Student: What stands out at this site is a phenylalanine exposed on a loop, with a second one just two places before it. The target is an ABC transporter ATP-binding protein from bacteria, perhaps only one domain of it, and the binder is a 94-residue minibinder.
Target sequence: MRLDVEQLGFSYDARRTILEDVTFSLAGTGIYCILGKNGTGKSTLLKCIVGEHGGTGRVLLDGKERGAYGQRALARKIAYIPQNHTPTFPFRVLDVVMMGRTAHMRYFGSPGEREAELALHHLHFLGIAHLAEQPYTNISGGERQLVLLAAALTQQPELLILDEPTAHLDFGNAHRFLHLVQRLHAQGIGILMTTHFPDHALYLAAETLVLKDKTLWKHGAAAEVIDEEGMTALYGLPVHIGQIGTRTVCVGGDIA
Starting binder sequence: MLKVNEEKLRRISPRYLREIIRAAFREVEKFFDELEAKGRFFTFFQFLLLAEIVAVFAVERAEDKSLEEIVEDIREFLRENNPELLEYLERALR

Tutor: Those are Phe91 and Phe89 of the target. Greasy rings like these suit nonpolar partners, but charged and polar residues surround them: Arg72, Arg92, Asp95 and Arg106, plus Gln71, His85 and Glu52. ABC proteins of this kind use ATP to power transport. The structures here are computed, and so are the binding calls; no measured affinities support either. Each round is judged against the parent, the best design so far.

Student: Should I expect I21R+R22P+F25E+L49Q to boost binding?

Tutor: No, expect a steep decline, so the starting design stays the parent. In it, the binder's Ile21 lies on Phe89 and Phe91, Phe25 covers Phe91 and Met99, and Arg22 hydrogen-bonds to Ser110. Arg21 and Pro22 find no steady contact, Glu25 touches Phe108 instead, and the whole pose shifts. I infer that charged side chains are a poor match for this greasy patch, though four changes came together.

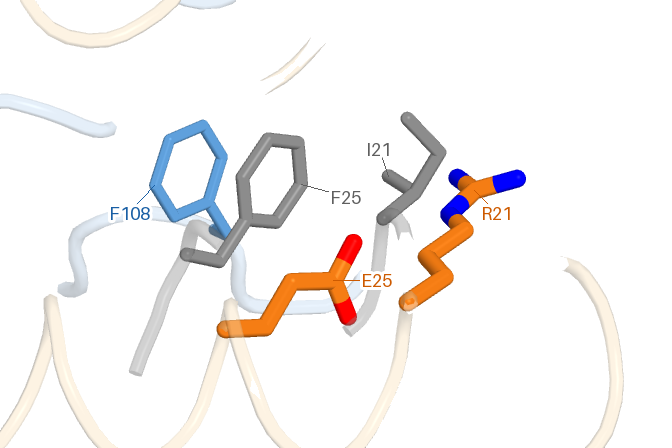
F25E and I21R in close-up, with the old side chains gray, the new ones orange and the target's Phe108 blue; the old binder is laid onto the new pose. Throughout, dashed lines are the polar contacts of just the one model drawn; the text follows the consensus of the predictions, so the two can differ.

Student: Would F41L+A51S+V56M+L93I leave the binder binding the target any differently from the parent?

Tutor: Yes, much more weakly, by prediction, and the parent is unchanged. Leu41 still reaches Leu74 and adds Val50 and Ile78, but gives up Gln71. Ser51 keeps Phe91 and loses Met99, while Met56 holds Phe89 and adds Thr88. The clearest loss is at 93, near the binder's tail: Leu93 had a backbone hydrogen bond to Lys47 and contact with Glu52, and Ile93 has neither. That may matter most, but nothing here isolates it.

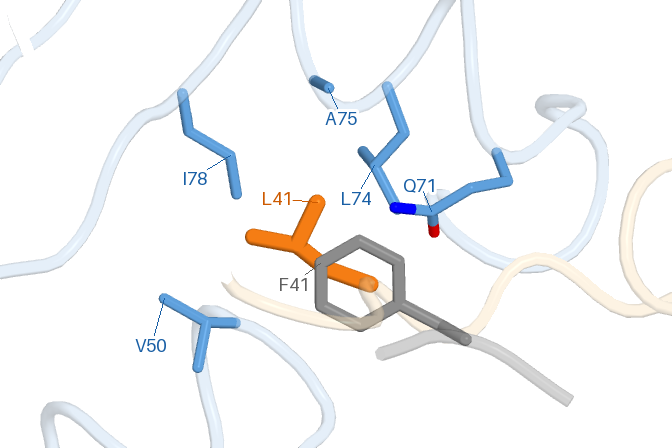
F41L in close-up, with the target's Val50, Gln71, Leu74, Ala75 and Ile78.

Student: Does L49Y+A55V+V56Y+L93Y make this binder stickier to the target?

Tutor: No, far less sticky, the model predicts; we keep the starting design. Tyr49 does settle on His85, which Leu49 only grazed, and Val55 stays on Phe89 and Phe91 as Ala55 did. But Tyr56 hardly meets Phe89, where Val56 packed well, and position 93 again loses Lys47 and Glu52. Tyrosine's bulk may be awkward at 56, an inference only.

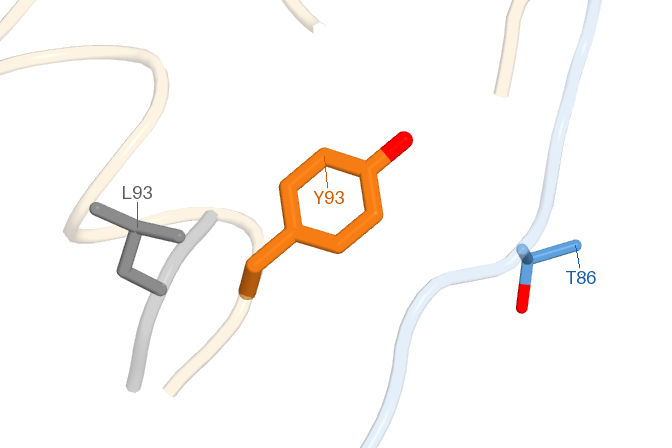
L93Y in close-up, with the target's Thr86 and the old binder laid onto the new pose.

Student: Rate E36Q+F41N+L48M+L49K as a modification to the parent's binding.

Tutor: Neutral, most likely, so it isn't carried forward. Gln36 still touches Gln71 but loses Glu36's hydrogen bond to that residue's backbone. Asn41 keeps Gln71 and Leu74 and hydrogen-bonds to the backbone of Tyr69. Met48 keeps Met99, trading Phe91 and Val96 for His85 and Leu148. Lys49 rests on His85 and hydrogen-bonds to the backbone of Thr86. The new polar contacts plausibly offset what is lost.

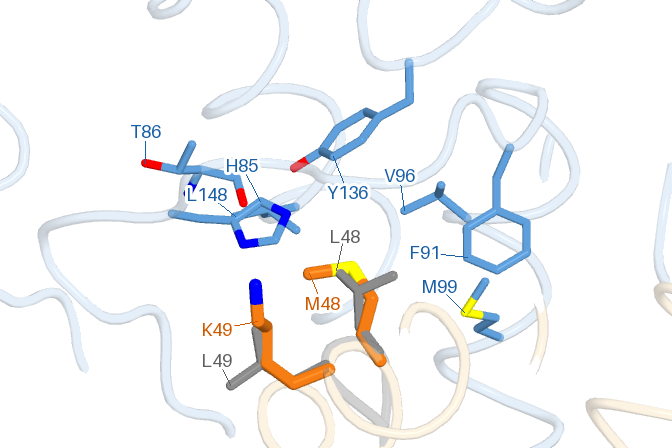
L48M and L49K in close-up, with the target's His85, Thr86, Phe91, Val96, Met99, Tyr136 and Leu148.

Student: Does R22K+F25H+F42Y+R94S bring about stronger binding than that of the parent?

Tutor: No, binding is predicted to weaken sharply, and the starting design remains the reference. Tyr42 actually gains: it keeps the backbone hydrogen bond to Gln71 and adds His104 and the backbone of Ala103. Elsewhere there are losses. Lys22 drops Ser110, Ser94 drops Tyr12, and His25 only grazes Met99 where Phe25 covered both Met99 and Phe91. Histidine is probably too polar for that greasy spot.

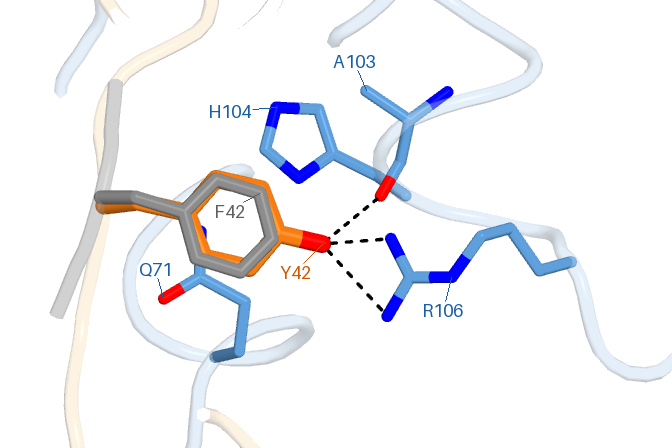
F42Y in close-up, with the target's Gln71, Ala103, His104 and Arg106.

Student: Should I expect V4L+R22Y+F45H+L93T to boost binding?

Tutor: Yes, a boost is likely, and this design becomes the new parent. Leu4 loses Val4's backbone hydrogen bond to Thr88 but covers Pro90 as well as Phe89. Tyr22 exchanges Ser110 for a hydrogen bond to Asp95 and contact with Pro111. His45 stays on Pro82 and His85, now with a hydrogen bond to His85. Thr93 keeps the backbone bond to Lys47 and adds one to Glu52. I infer that polar groups suit these polar neighbors, though the four gains can't be separated.

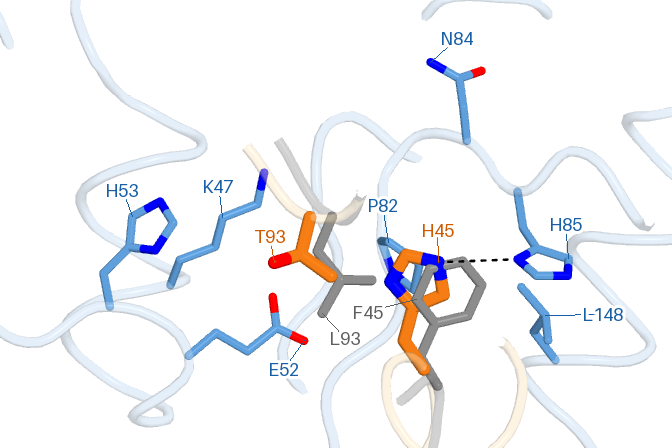
F45H and L93T in close-up, with the target's Lys47, Glu52, His53, Pro82, Asn84, His85 and Leu148.

Student: Would L4M+E29V+F42I+V56I leave this binder binding the target any differently from the new parent?

Tutor: No, essentially no differently, by prediction, so the parent stands. Met4 keeps Phe89 but leaves Pro90. Ile42 retains the backbone hydrogen bond to Gln71 without the side-chain packing, and Ile56 adds Thr88 to Phe89. Glu29 had only loose contacts around Arg72 and Arg106, and Val29's are just as loose. The binder's Asp33 gains a salt bridge with Arg72, which may make up for the lost negative charge.

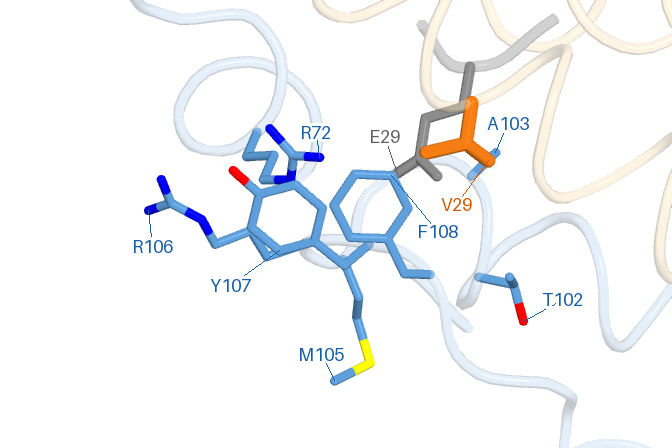
E29V in close-up, with the target's Arg72, Thr102, Ala103, Met105, Arg106, Tyr107 and Phe108.

Student: Does L4M+F44L+F47D+E52D make it stickier to the target?

Tutor: No, much less sticky, according to the prediction, and the parent holds. Phe47 lay on Met99 and Ala103; Asp47 touches nothing steadily. Leu44 keeps Ala151 but gives up Met99 and Gly100. Asp52 still hydrogen-bonds to the backbone of Thr88, yet loses Glu52's bond to His85 and its packing on Pro87, Phe89 and Phe91. A charge at 47 probably suits greasy Met99 badly, but the other losses may count too.

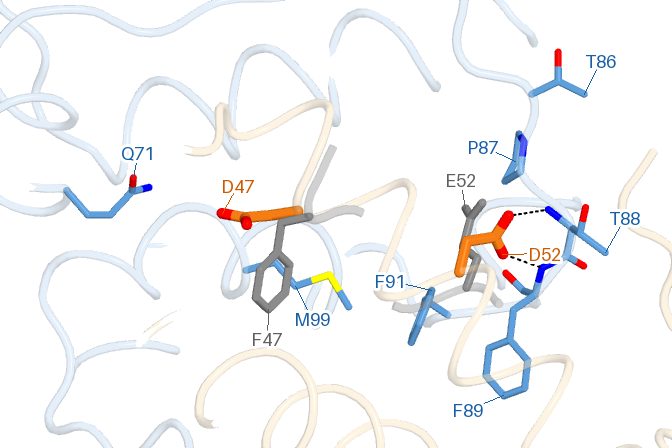
E52D and F47D in close-up, with the target's Gln71, Thr86, Pro87, Thr88, Phe89, Phe91 and Met99.

Student: Rate R18I+L48M+E90K+R94K as a modification to the binder's binding.

Tutor: Harmful, most likely, so we don't adopt it. Ile18 removes a like-charge clash with Arg92 but makes no contact of its own. Met48 keeps Phe91, Met99 and Tyr136, exchanging His85 for Val96 and Leu148. Lys90 loses a faint touch on His53, and Lys94 holds Tyr12 and the backbone bond to Lys47 just as Arg94 did. These contacts don't really explain the drop.

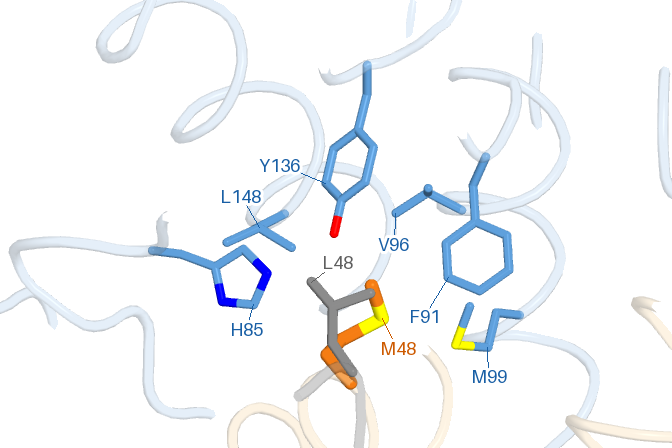
L48M in close-up, with the target's His85, Phe91, Val96, Met99, Tyr136 and Leu148.

Student: Does L4F+F25Y+F42M+E52Y bring about stronger binding than the parent's?

Tutor: No, a large loss is predicted, and the parent carries on. The model can't place this variant reliably, so its new contacts can't be read. We can only say what was at stake: Leu4 on Phe89 and Pro90, Phe25 on Phe91, Met99 and Phe108, Phe42 on Gln71, and Glu52 with hydrogen bonds to His85 and Thr88. Tyrosine lacks glutamate's negative charge, which might matter at 52.

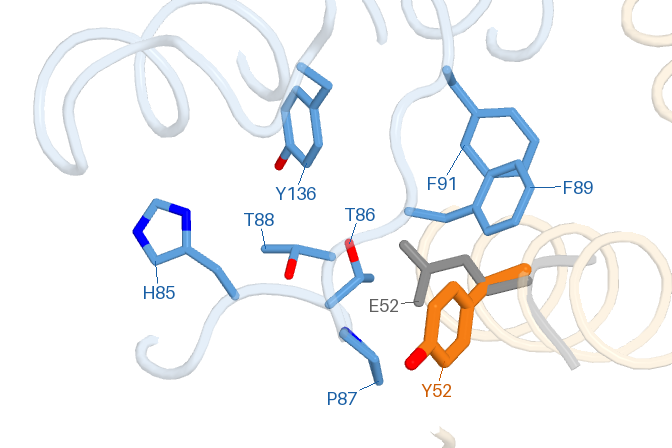
E52Y in close-up, with the target's His85, Thr86, Pro87, Thr88, Phe89, Phe91 and Tyr136.

Student: Should I expect L9A+E29K+H45F+A55L to boost binding?

Tutor: No, expect a severe decline; the parent doesn't change. Ala9 is too short to keep Leu9's contact with Pro90. Phe45 stays on Pro82 and His85 but loses the hydrogen bond to His85, while Leu55 still covers Phe89 and Phe91. Lys29 packs on Ala103, Met105 and Phe108 and bonds to the backbone of Met105. Even so, it puts a positive charge in a region with Arg72 and Arg106, a likely handicap.

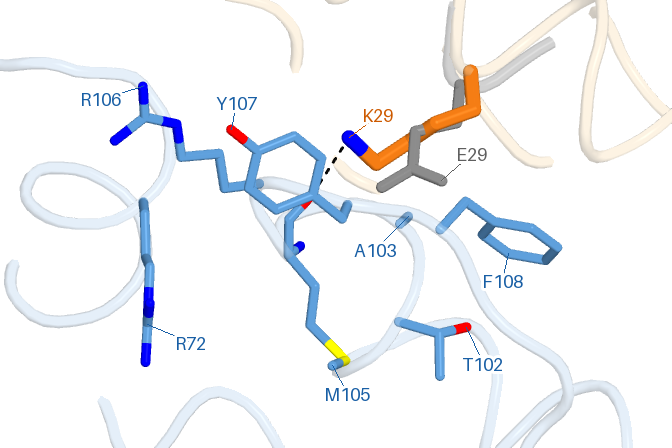
E29K in close-up, with the target's Arg72, Thr102, Ala103, Met105, Arg106, Tyr107 and Phe108.

Student: Would Y22F+R26S+E36D+F44I leave the binder binding any differently from the parent?

Tutor: Yes, more weakly, the prediction says, so the parent survives. Phe22 touches Asp95, Met98, Ser110 and Pro111 but can't make Tyr22's hydrogen bond to Asp95. Ser26 swaps Arg26's packing on Phe108 for a bond to the backbone of Tyr107. Asp36 keeps Glu36's contacts with Gln71. Ile44 leaves Met99, Gly100 and Ala151 for Ala152 and Gln155, perhaps because it lacks phenylalanine's broad ring.

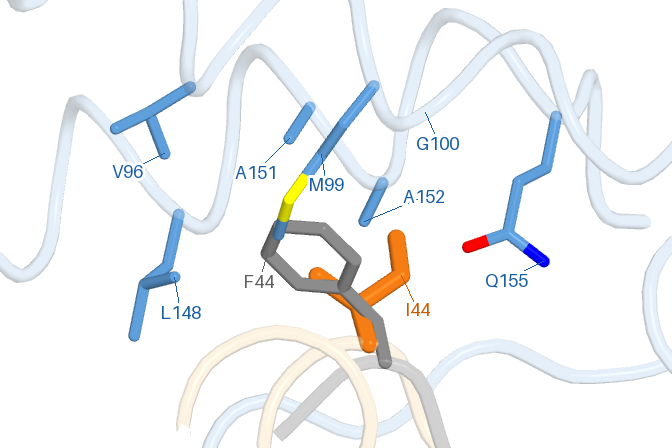
F44I in close-up, with the target's Val96, Met99, Gly100, Leu148, Ala151, Ala152 and Gln155.

Student: Does E36I+Q46N+L48A+E52K make this binder stickier?

Tutor: No, far less sticky, by prediction, and the parent is kept. Again the modelled pose is too uncertain to read. The parent had Glu36 bonded to the backbone of Gln71, Gln46 on Glu52, Leu48 on His85, Phe91, Met99 and Tyr136, and Glu52 bonded to His85 and Thr88. Lysine reverses the charge at 52, a plausible but unisolated cause.

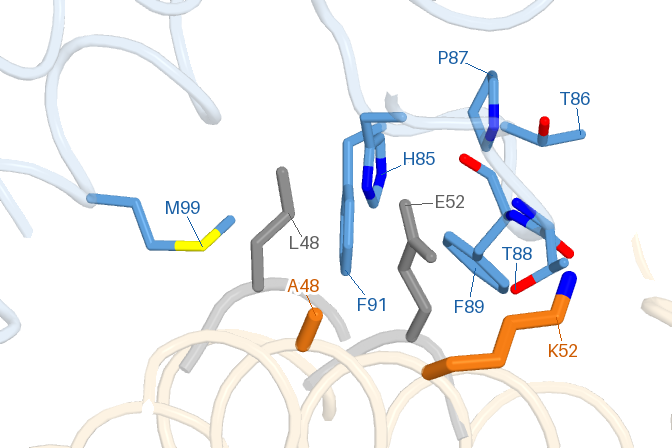
E52K and L48A in close-up, with the target's His85, Thr86, Pro87, Thr88, Phe89, Phe91 and Met99, the variant laid onto the earlier design's pose.

Student: Rate E29S+L49F+E52I+R94M as a modification to the binder's binding.

Tutor: Very harmful, most likely, so the parent stays put. Ser29 gains a hydrogen bond to Arg72, but Phe49 moves from His85 to Pro87, and Met94 loses both Tyr12 and the backbone bond to Lys47. Ile52 keeps Phe89 only. The pose shifts as well. Isoleucine has no polar group to replace glutamate's hydrogen bonds to His85 and Thr88, which probably contributes.

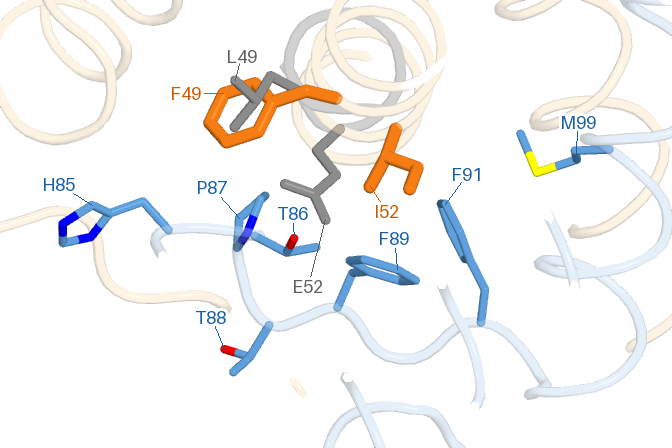
E52I and L49F in close-up, with the target's His85, Thr86, Pro87, Thr88, Phe89, Phe91 and Met99.

Student: Does I21V+F25I+F41L+V56A bring about stronger binding than that of the parent?

Tutor: Yes, stronger binding is predicted, and this design replaces the parent. Val21 still covers Phe89 and Phe91. Ile25 keeps Met99 but leaves Phe91 and Phe108, Leu41 keeps Gln71 but not Leu74, and Ala56 only brushes Phe89. Every new side chain is nonpolar, yet the contacts shrink, so they don't explain the gain.

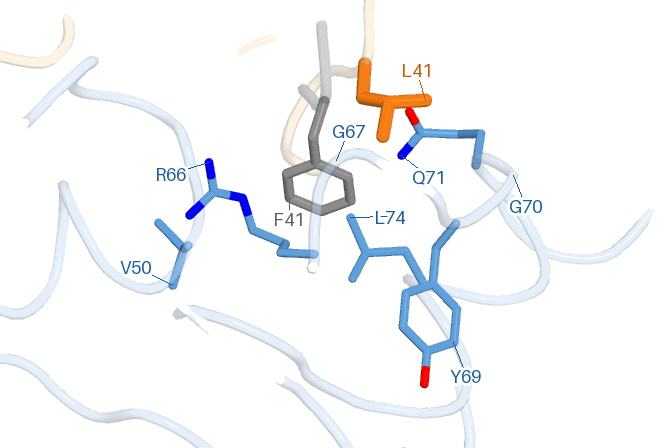
F41L in close-up, with the target's Val50, Arg66, Gly67, Tyr69, Gly70, Gln71 and Leu74.

Student: So which design comes out best overall?

Tutor: This one, which is also predicted to bind better than the starting design.
Final binder sequence: MLKLNEEKLRRISPRYLREIVYAAIREVEKFFDELEAKGRLFTFHQFLLLAEIVAAFAVERAEDKSLEEIVEDIREFLRENNPELLEYLERATR

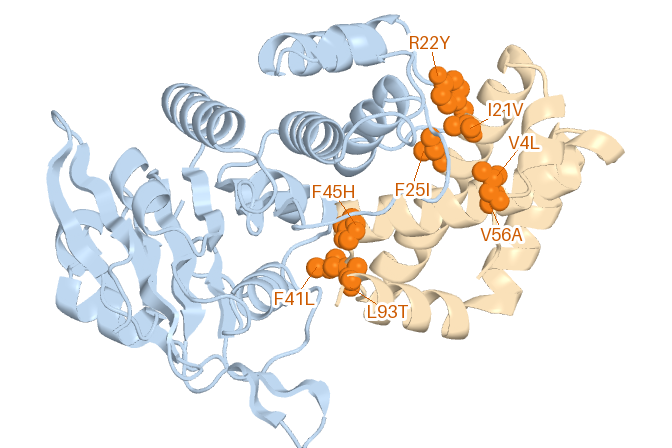
The whole final complex, with the target pale blue, the binder pale orange and the side chains that differ from the start shown as orange spheres.

Student: What, then, does this target want from a binder?

Tutor: The predictions favor a greasy center with polar contacts around it. For Phe89, Phe91 and Met99, they favor nonpolar side chains at 21, 25, 48 and 55, with phenylalanine at 44 and 47. Valine and isoleucine serve at 21 and 25, while charge at either, or histidine at 25, appears only in losing rounds.

Glutamate at 52 looks most valuable: aspartate, tyrosine, lysine and isoleucine all came with large predicted losses, though never alone. Tyrosine at 22 suits Asp95, histidine at 45 suits His85, and threonine at 93 suits Glu52 and Lys47. Arginine at 94 holds Tyr12 and Lys47.

Near Arg72 and Arg106, acidic residues at 29 and 33 make sense, although 33 was never varied and valine at 29 sat in a neutral round. Avoid lysine there. Position 41 is more forgiving: leucine appears in both a losing and a winning round. Since mutations always came in fours, treat each lesson as a lead, not a proven rule.